# Fitting a helical minibinder to a plant 14-3-3 surface

An exposed phenylalanine sits at the centre of this site, with aromatic and aliphatic neighbours around it and an arginine toward either end. The surface is mostly helical and belongs to a 14-3-3 domain-containing protein from Pentapetalae.

Target sequence: MFKKISNIANSELAPTHPIRLGLALNFSVFYYEILNSPDRACNLAKQAFDEAIAELDTLGEESYKDSTLIMQLLRDNLTLWTSDMQDDPTDDIKEAAPAAPKPADEQQS

Starting minibinder, 88 residues in three helices: MSIDELKAELQSLIDELFALRPGSPEYVEQLEKIVEVLKKLLEYNKRERETAEDKAELEEKIEAFEFMIAVIQIEIEYYKRIIAAEQQ

Computed backbone of the complex, before any changes:
């Protein structure tokens, strides 16, 4: 009887829910590939991954496989994107934030 | 609105989205705002395509905008159904 109310409460999206994780993944890729904003891409992907890690016990059996797959994709993208930025001699990764010193020509973007 | 201003607005909306309670009416409203800005960016790129000599990059961007809009609209529909069921 009160399962309907419980199902509505359970449908509130935790950081581990695959729809929320998938949206974060899609936006991070969009930042990186389309908006030319690699620092924002990494920050969003990292934030989503870290929030999901902090609440891993909210993983439901119905969504566990999808959620962990998306979390792996977020981490893989972070690894790839930080490696790509490493090939350009910047210190973006060292500061863990958008690279303020990267724009020596452009001043501090 | 310039393309840079639209990109900045999109970034702000996305940053604010993840501070909202997922599935709340405010979260859905935020997603709708994001779709509006994405549509403006889509139209901007479609207009640039009309005069571009190299259209390949613009076509990839246009497809990416269309994909993102479609995915977000599916998510909006999902949450609206949850909100309507909750108000039942």
């Amino acid at each position: 009887m009160f399962k309907k109310i419980s199902n509505i409460a359970n449908s509130e999206l935790a950081p581990t829910h695959p729809i929320r994780l998938g949206l974060a993944l899609n936006f991070s890729v969009f930042y990186y590939e389309i908006l030319n904003s690699p620092d924002r891409a990494c920050n969003l992907a990292k934030q989503a991954f870290d929030e999901a890690i902090a609440e891993l016990d909210t993983l439901g059996e119905e969504s566990y496989k999808d959620s962990t797959l998306i979390m792996q994709l977020l981490r893989d993208n972070l690894t790839l994107w930080t490696s790509d930025m490493q090939d350009d001699p910047t210190d973006d990764i060292k500061e863990a934030a958008p690279a303020a010193p990267k724009p020596a020509d452009e001043q501090q973007s | 609105m310039s393309i840079d201003e639209l990109k900045a607005e999109l970034q702000s909306l996305i940053d604010e989205l993840f501070a909202l309670r997922p599935g709340s009416p405010e979260y859905v409203e935020q997603l709708e705002k994001i779709v509006e800005v994405l549509k403006k960016l889509l139209e901007y790129n479609k207009r640039e395509r009309e005069t571009a000599e190299d259209k390949a990059e613009l076509e990839e961007k246009i497809e990416a905008f269309e994909f993102m809009i479609a995915v977000i609209q599916i998510e909006i529909e999902y949450y609206k159904r949850i909100i309507a069921a909750e108000q039942q």

All structures here are predicted, and the binding outcomes are computed from them rather than measured.

The central phenylalanine is the target's Phe27, and all three binder helices meet it. Helix 1 also runs past target Tyr31, Leu35 and Arg40, while helix 3 stretches from target Ile34 to Leu13. Substitutions are always in the binder, and each candidate is made from the running best and compared with it.

## 1. Lys61→Arg + Glu86→Tyr

Both positions lie in helix 3, where Lys61 rests against target Ile34 and Glu86 has no lasting partner. Predicted binding is essentially unchanged, and neither substitution is kept. Tyr86 lies against target Ala9 and hydrogen-bonds to its backbone, while Arg61 only grazes Ile34. A gain may offset a loss, or both may matter little.

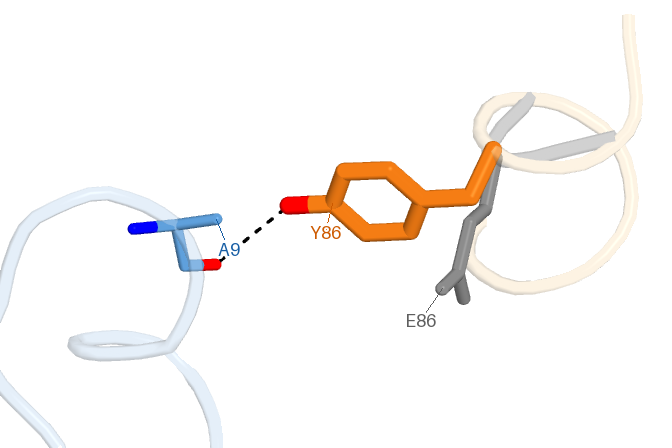
Glu86→Tyr near target Ala9, with the old binder laid onto the new pose, the old side chain gray, the new one orange and the target blue. Here and below, any dashes link polar atoms that lie close in one sampled model; the text goes by what most predictions agree on, which may be fewer bonds.

## 2. Leu17→Trp

Leu17 in helix 1 only brushes target Leu23 and Phe27. With tryptophan, predicted binding stays level, so the starting design stands. The indole covers target Leu23, Ala24 and Phe27, but binder Phe18 leaves Phe27 for target Gln47 and Ala48. The larger ring seems to redistribute the packing without improving it.

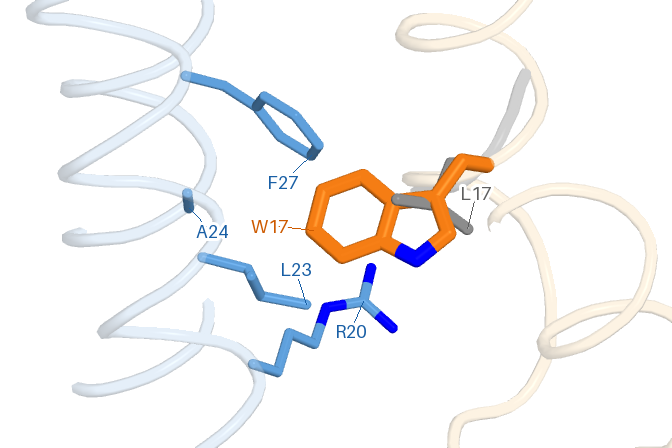
Leu17→Trp among target Arg20, Leu23, Ala24 and Phe27, with the old binder laid onto the new pose.

## 3. Leu10→Ile + Phe65→Tyr

Leu10 in helix 1 contacts target Leu35, and Phe65 in helix 3 sits on target Phe30 and Ile34. Predicted binding is stronger, and this candidate becomes the running best. Both new side chains keep the same partners, so the contacts do not explain the gain or show which substitution supplies it.

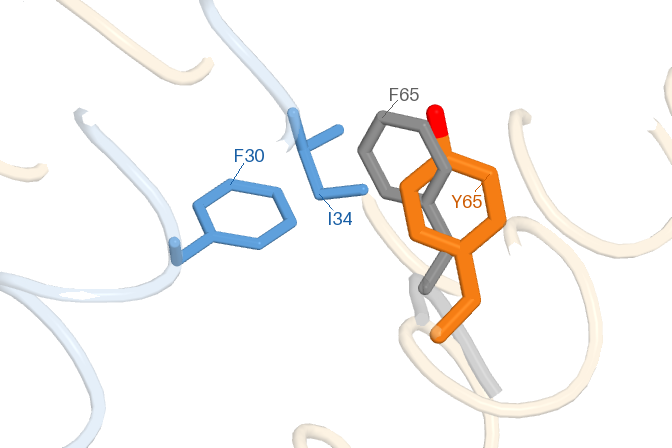
Phe65→Tyr beside target Phe30 and Ile34.

## 4. Lys33→Arg + Lys40→Glu

Neither of these helix 2 lysines makes a persistent contact with the target. Replacing them strengthens predicted binding, and both substitutions carry forward. The new residues also stay clear of the interface. An indirect effect on overall charge or helix stability is possible, but no contact accounts for the result.

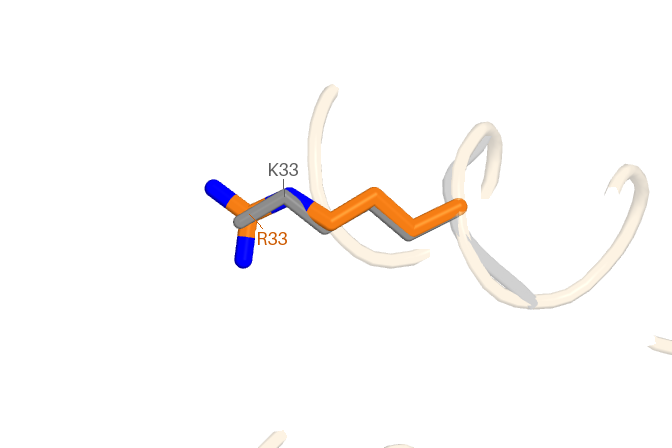
Lys33→Arg, with the old binder laid onto the new pose and no target residue close enough to draw.

## 5. Ile72→Val

Ile72 points from helix 3 onto target Phe27. The valine candidate has stronger predicted binding and takes over as the running best. Val72 still reaches Phe27, and binder Phe18 gains target Leu23, although binder Leu17 and Tyr27 lose touch with target Phe27 and Leu23, respectively. Removing a methyl group may let the helices settle more comfortably around the central ring.

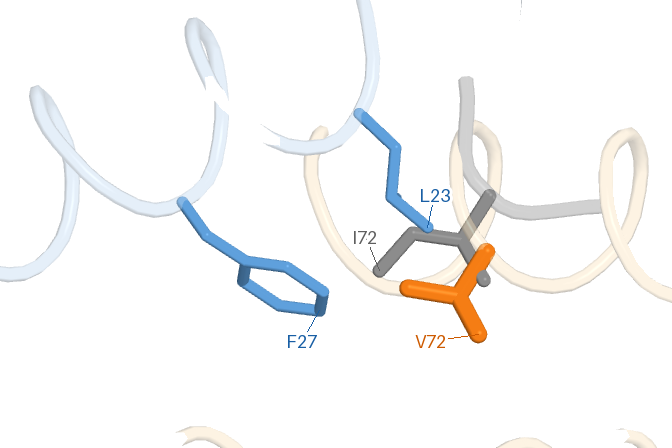
Ile72→Val beside target Leu23 and Phe27.

## 6. Val72→Phe + Glu86→Asp

Val72 lies against target Phe27, while Glu86 just reaches target Ala9. Predicted binding is far weaker, and the pair is dropped. The complex cannot be modelled reliably, so there are no new contacts to read. A phenyl ring plausibly overcrowds the space beside Phe27, though its effect is not separated from that of Asp86.

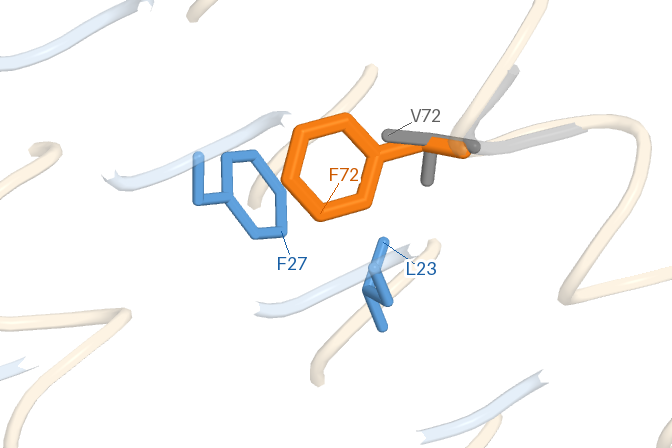
Val72→Phe near target Leu23 and Phe27, with the variant laid onto the earlier design's pose.

## 7. Gln11→Tyr

Gln11 in helix 1 lies along target Tyr31 and Arg40, hydrogen-bonds to target Ser37 and Arg40, and has a backbone hydrogen bond with Tyr31. The substitution weakens predicted binding and is set aside. Tyr11 contacts target Tyr31, Leu35 and Arg40 and bonds to the Leu35 backbone, but the glutamine's hydrogen bonds are gone. A rigid phenol probably cannot replace a flexible amide that both donates and accepts.

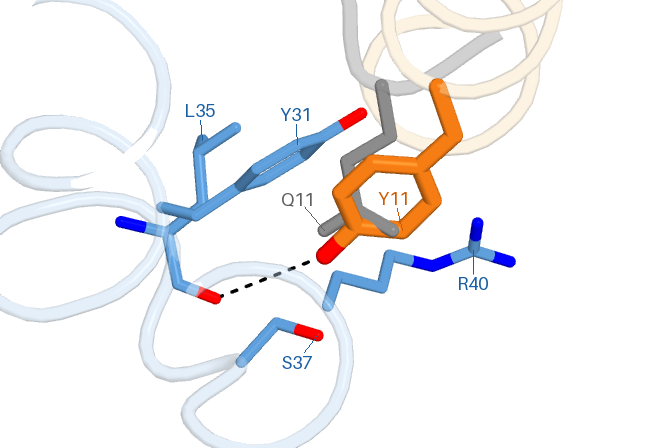
Gln11→Tyr among target Tyr31, Leu35, Ser37 and Arg40.

## 8. Asp15→Glu

One turn further along helix 1, Asp15 forms a salt bridge with target Arg40 and hydrogen-bonds to target Tyr31. Predicted binding hardly moves, and aspartate stays. Glu15 loses the bonds to Tyr31 but retains the salt bridge, suggesting that charge matters more here than exact length.

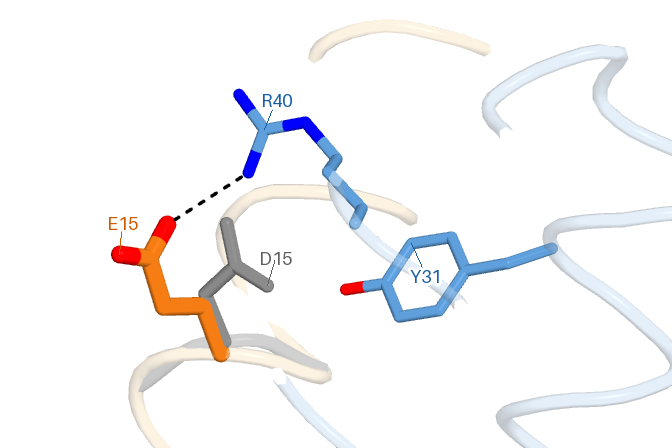
Asp15→Glu beside target Tyr31 and Arg40.

## 9. Ile14→Leu

Ile14 in helix 1 nestles among target Phe27, Phe30 and Tyr31. Its isomer gives much weaker predicted binding and is not kept. Leu14 touches Phe27 and Tyr31 but misses Phe30. Binder Gln11 also loses its backbone bond with Tyr31, and binder Phe18 comes off target Leu23. Since the volume is the same, the position of the branch probably governs the fit.

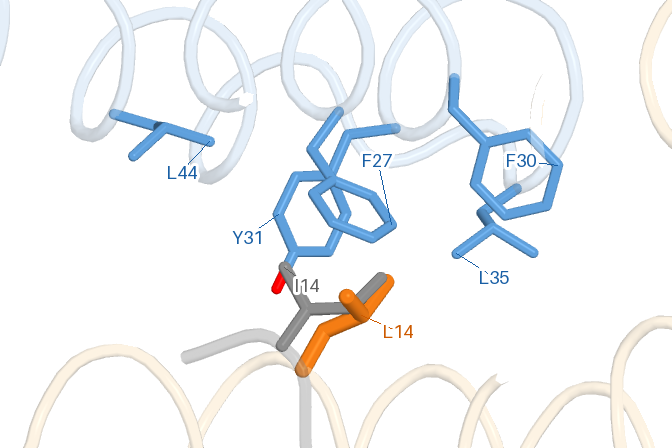
Ile14→Leu among target Phe27, Phe30, Tyr31, Leu35 and Leu44.

## 10. Pro22→Gly + Glu86→Ile

Pro22, in the loop after helix 1, leans on target Arg20, and Glu86 skims target Ala9. There is no real change in predicted binding, so the running best remains. Gly22 makes only glancing contact, but binder Phe18 and Leu20 gain backbone hydrogen bonds with Arg20, and Ile86 meets target Ile8 and Ala9. Losses elsewhere, including binder Ile10's contact with target Leu35, may cancel these gains.

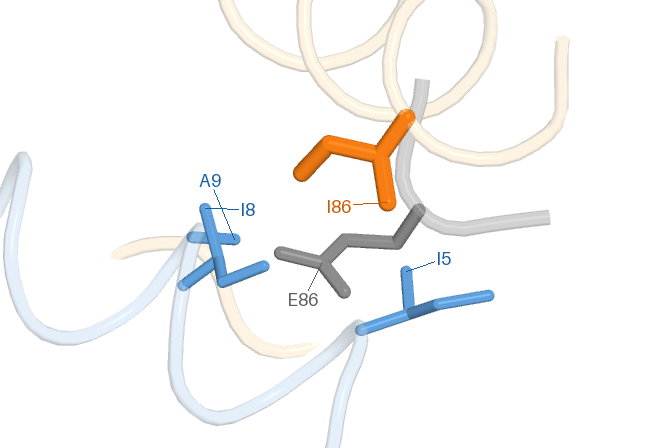
Glu86→Ile near target Ile5, Ile8 and Ala9.

## 11. Ile10→Leu

Ile10 contacts target Leu35, and this substitution restores the starting residue. Predicted binding is about the same, and isoleucine is retained. Leu10 also reaches Leu35, so either shape appears acceptable. This points to Tyr65 as the likelier contributor in candidate 3, although the binder has changed since then.

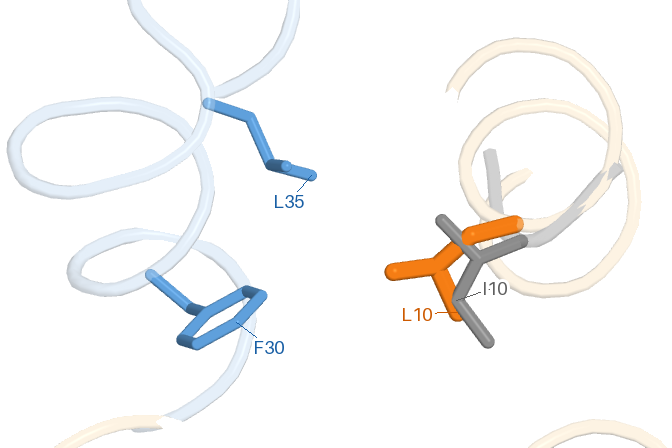
Ile10→Leu near target Phe30 and Leu35.

## 12. Ile14→Thr + Met68→Phe

Ile14 touches target Phe27, Phe30 and Tyr31, while Met68 extends from helix 3 across target Asn26, Phe27 and Phe30. Together the substitutions make predicted binding far weaker, and both are discarded. Phe68 keeps the methionine's partners, but Thr14 falls short of Phe30. A smaller, polar residue among the rings could be responsible, as could a rigid ring replacing an adaptable chain.

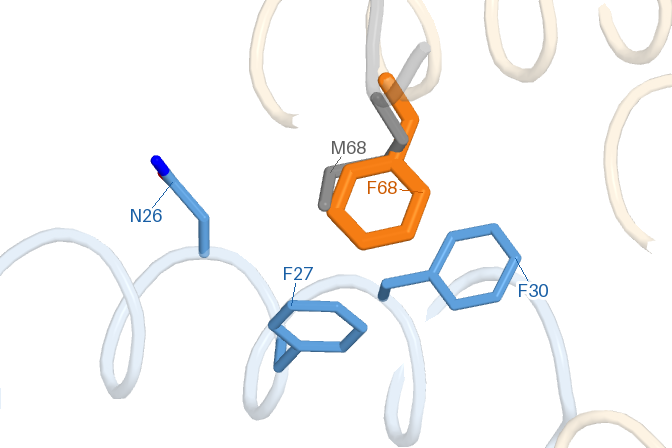
Met68→Phe beside target Asn26, Phe27 and Phe30.

## 13. Asp15→Asn + Arg21→Val

Asp15 engages target Tyr31 and Arg40, whereas the binder's loop residue Arg21 has no regular partner. Predicted binding comes out weaker, and the pair goes no further. Asn15 cannot form the salt bridge and scarcely reaches Tyr31. Lost charge would fit the tolerance for glutamate in candidate 8, although Val21 may contribute.

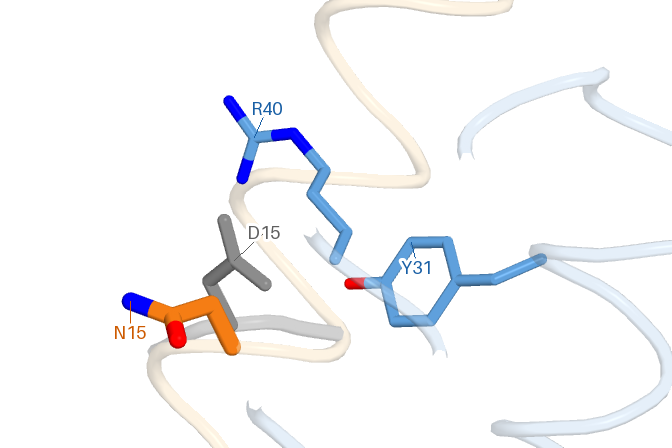
Asp15→Asn beside target Tyr31 and Arg40.

## 14. Gln11→Trp + Pro22→Ala

Gln11 holds its polar network with target Tyr31, Ser37 and Arg40, and Pro22 rests on target Arg20. Much weaker predicted binding rules this candidate out. Trp11 still lies against Tyr31 and Arg40 and keeps the backbone bond, but the hydrogen bonds to Ser37 and Arg40 disappear. Ala22 touches target Leu13 and Arg20. The parallel with candidate 7 casts suspicion on the aromatic at position 11 without isolating it.

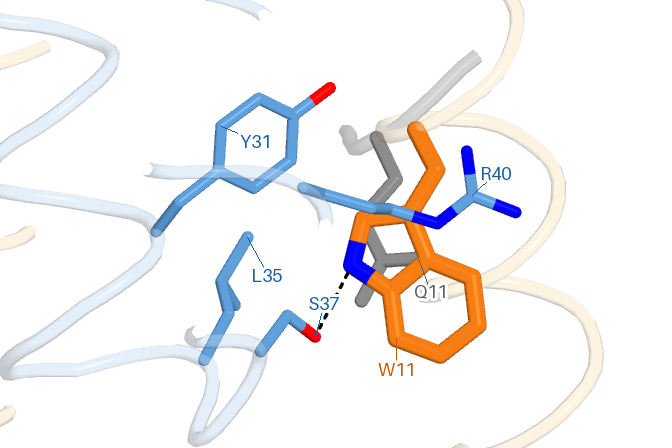
Gln11→Trp among target Tyr31, Leu35, Ser37 and Arg40.

## 15. Ile14→Tyr

Here the isoleucine between target Phe27, Phe30 and Tyr31 itself becomes aromatic. Predicted binding weakens sharply, and Ile14 stays. No dependable arrangement of the complex emerges. Tyrosine is probably too large for a recess that also disfavors leucine.

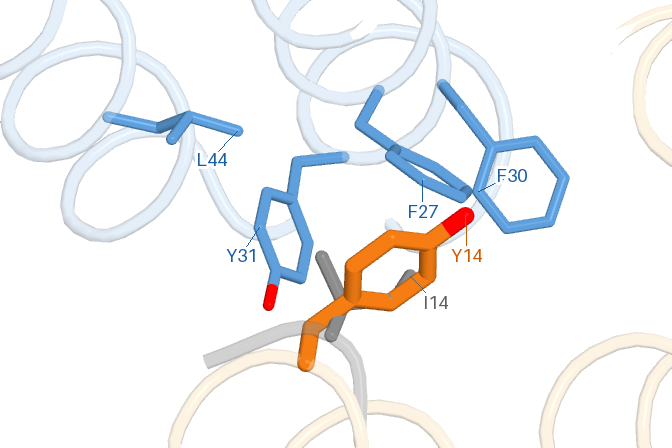
Ile14→Tyr among target Phe27, Phe30, Tyr31 and Leu44, with the variant laid onto the earlier design's pose.

## 16. Ser12→Asp

Ser12 in helix 1 has no consistent contact with the target. With aspartate there, predicted binding is stronger, giving a new running best. Asp12 forms a salt bridge with target Arg40, while binder Gln11 adds a backbone hydrogen bond with that arginine and a contact with target Leu35. The broad guanidinium group can engage several carboxylates, so Asp12 likely complements binder Asp15.

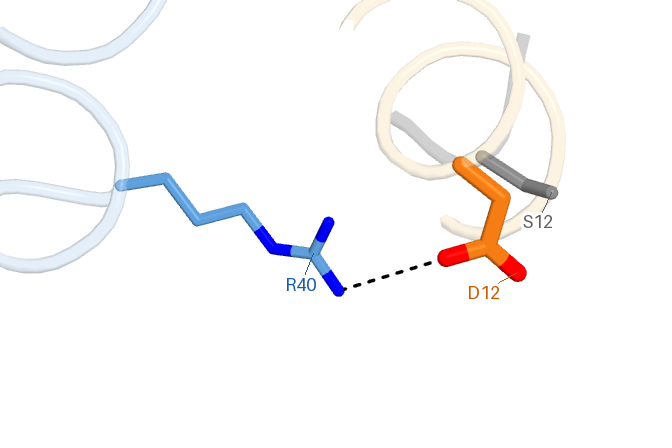
Ser12→Asp beside target Arg40.

## 17. Asp15→Glu

Asp15 still bonds to target Tyr31 and now shares target Arg40 with binder Asp12. Lengthening it again leaves predicted binding about where it was, and aspartate remains. Glu15 preserves the salt bridge and the backbone bond with Tyr31, losing the side-chain one. Either acid seems to serve.

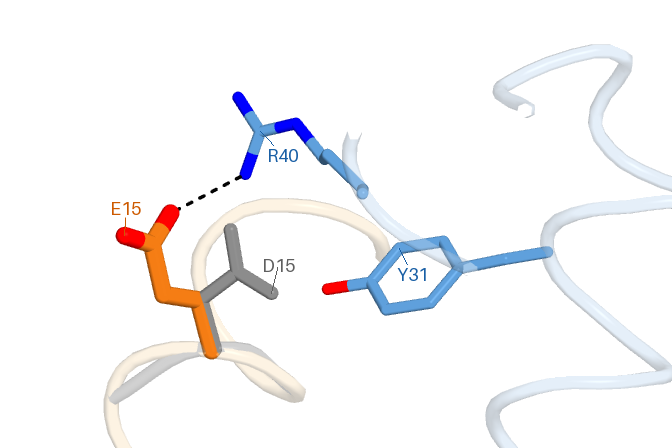
Asp15→Glu beside target Tyr31 and Arg40, with the old binder laid onto the new pose.

## 18. Leu17→Lys

Leu17 makes only marginal contact with target Leu23 and Phe27. Predicted binding is far weaker with lysine, which is rejected. Lys17 lies against Phe27, while binder Tyr78 and Tyr79 both lose target Ile19. Because tryptophan is tolerated here in candidate 2, the likelier problem is a charge in nonpolar surroundings rather than size.

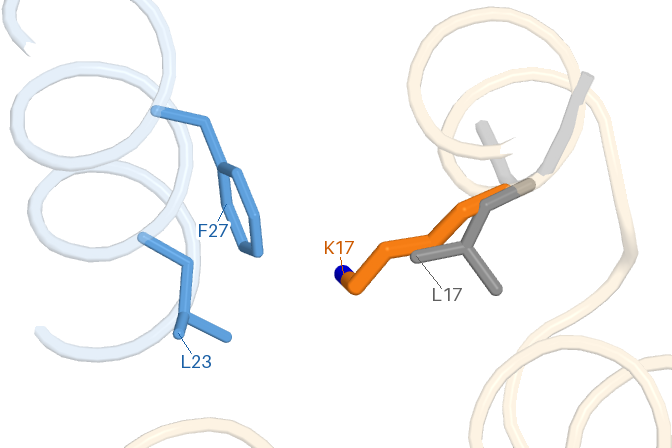
Leu17→Lys near target Leu23 and Phe27, with the old binder laid onto the new pose.

## 19. Pro22→Ser + Glu75→Asp

Pro22 sits against target Arg20, and Glu75 in helix 3 lies over target Ile19 and Leu23. This pair yields stronger predicted binding and is carried forward. Ser22 touches target Leu13 and hydrogen-bonds to Arg20, which also gains a backbone bond with binder Leu20. Asp75 largely withdraws from Ile19 and Leu23. Better bonding around the arginine could explain the gain, as could pulling an acid back from a hydrophobic patch.

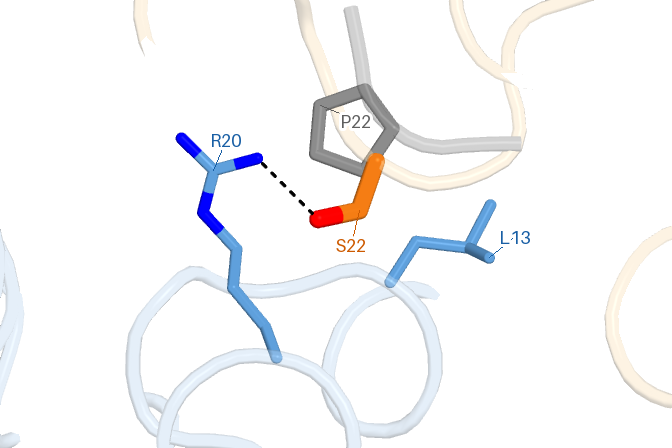
Pro22→Ser beside target Leu13 and Arg20.

## The final design

Candidate 19 is the overall best: MSIDELKAEIQDLIDELFALRSGSPEYVEQLERIVEVLKELLEYNKRERETAEDKAELEEKIEAYEFMIAVVQIDIEYYKRIIAAEQQ

It carries Leu10→Ile + Ser12→Asp + Pro22→Ser + Lys33→Arg + Lys40→Glu + Phe65→Tyr + Ile72→Val + Glu75→Asp. Its predicted binding is far stronger than that of the starting design, and its interface is modelled with confidence.

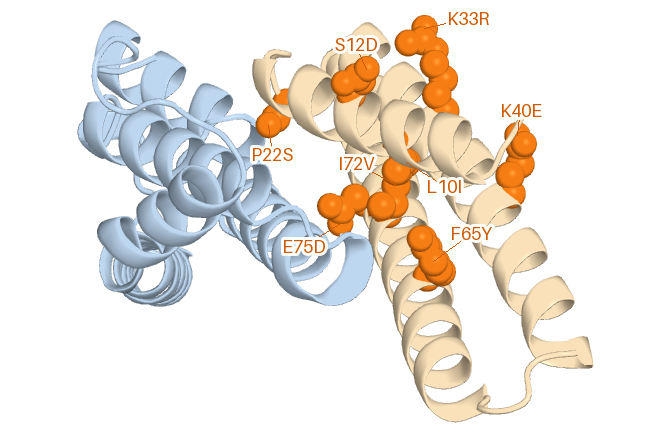
The whole final complex, with the target pale blue, the binder pale orange and the side chains that differ from the start as orange spheres.

## What this target wants

The predictions favor a closely fitted nonpolar centre. Binder Ile14, Phe18, Ile34, Met68 and Val72 surround target Phe27, with isoleucine preferred at 14 and the compact valine at 72. Binder Leu38, Ala64 and Tyr65 cover the patch formed by target Phe30 and Ile34, while binder Tyr78, Tyr79 and Ile82 cover the region of target Leu13 and Ile19. Many of these positions are never varied, so their roles rest on modelled contacts alone.

Around that centre, the predictions favor polar partners for the target's arginines. Arg40 is best served by glutamine at binder position 11, aspartate at 12 and either acid at 15. Arg20 takes hydrogen bonds from the binder's loop backbone and Ser22, whose benefit is seen only together with Asp75.

The models argue against reshaping binder Ile14, placing an aromatic at 11 or putting lysine at 17. Paired substitutions also suggest avoiding a bulky ring at 72 or a neutral residue at 15. Extra contact, whether from tryptophan at 17 or larger nonpolar groups at 86, brings no evident predicted gain in these candidates, so fit and well-placed charge appear to count for more than added surface.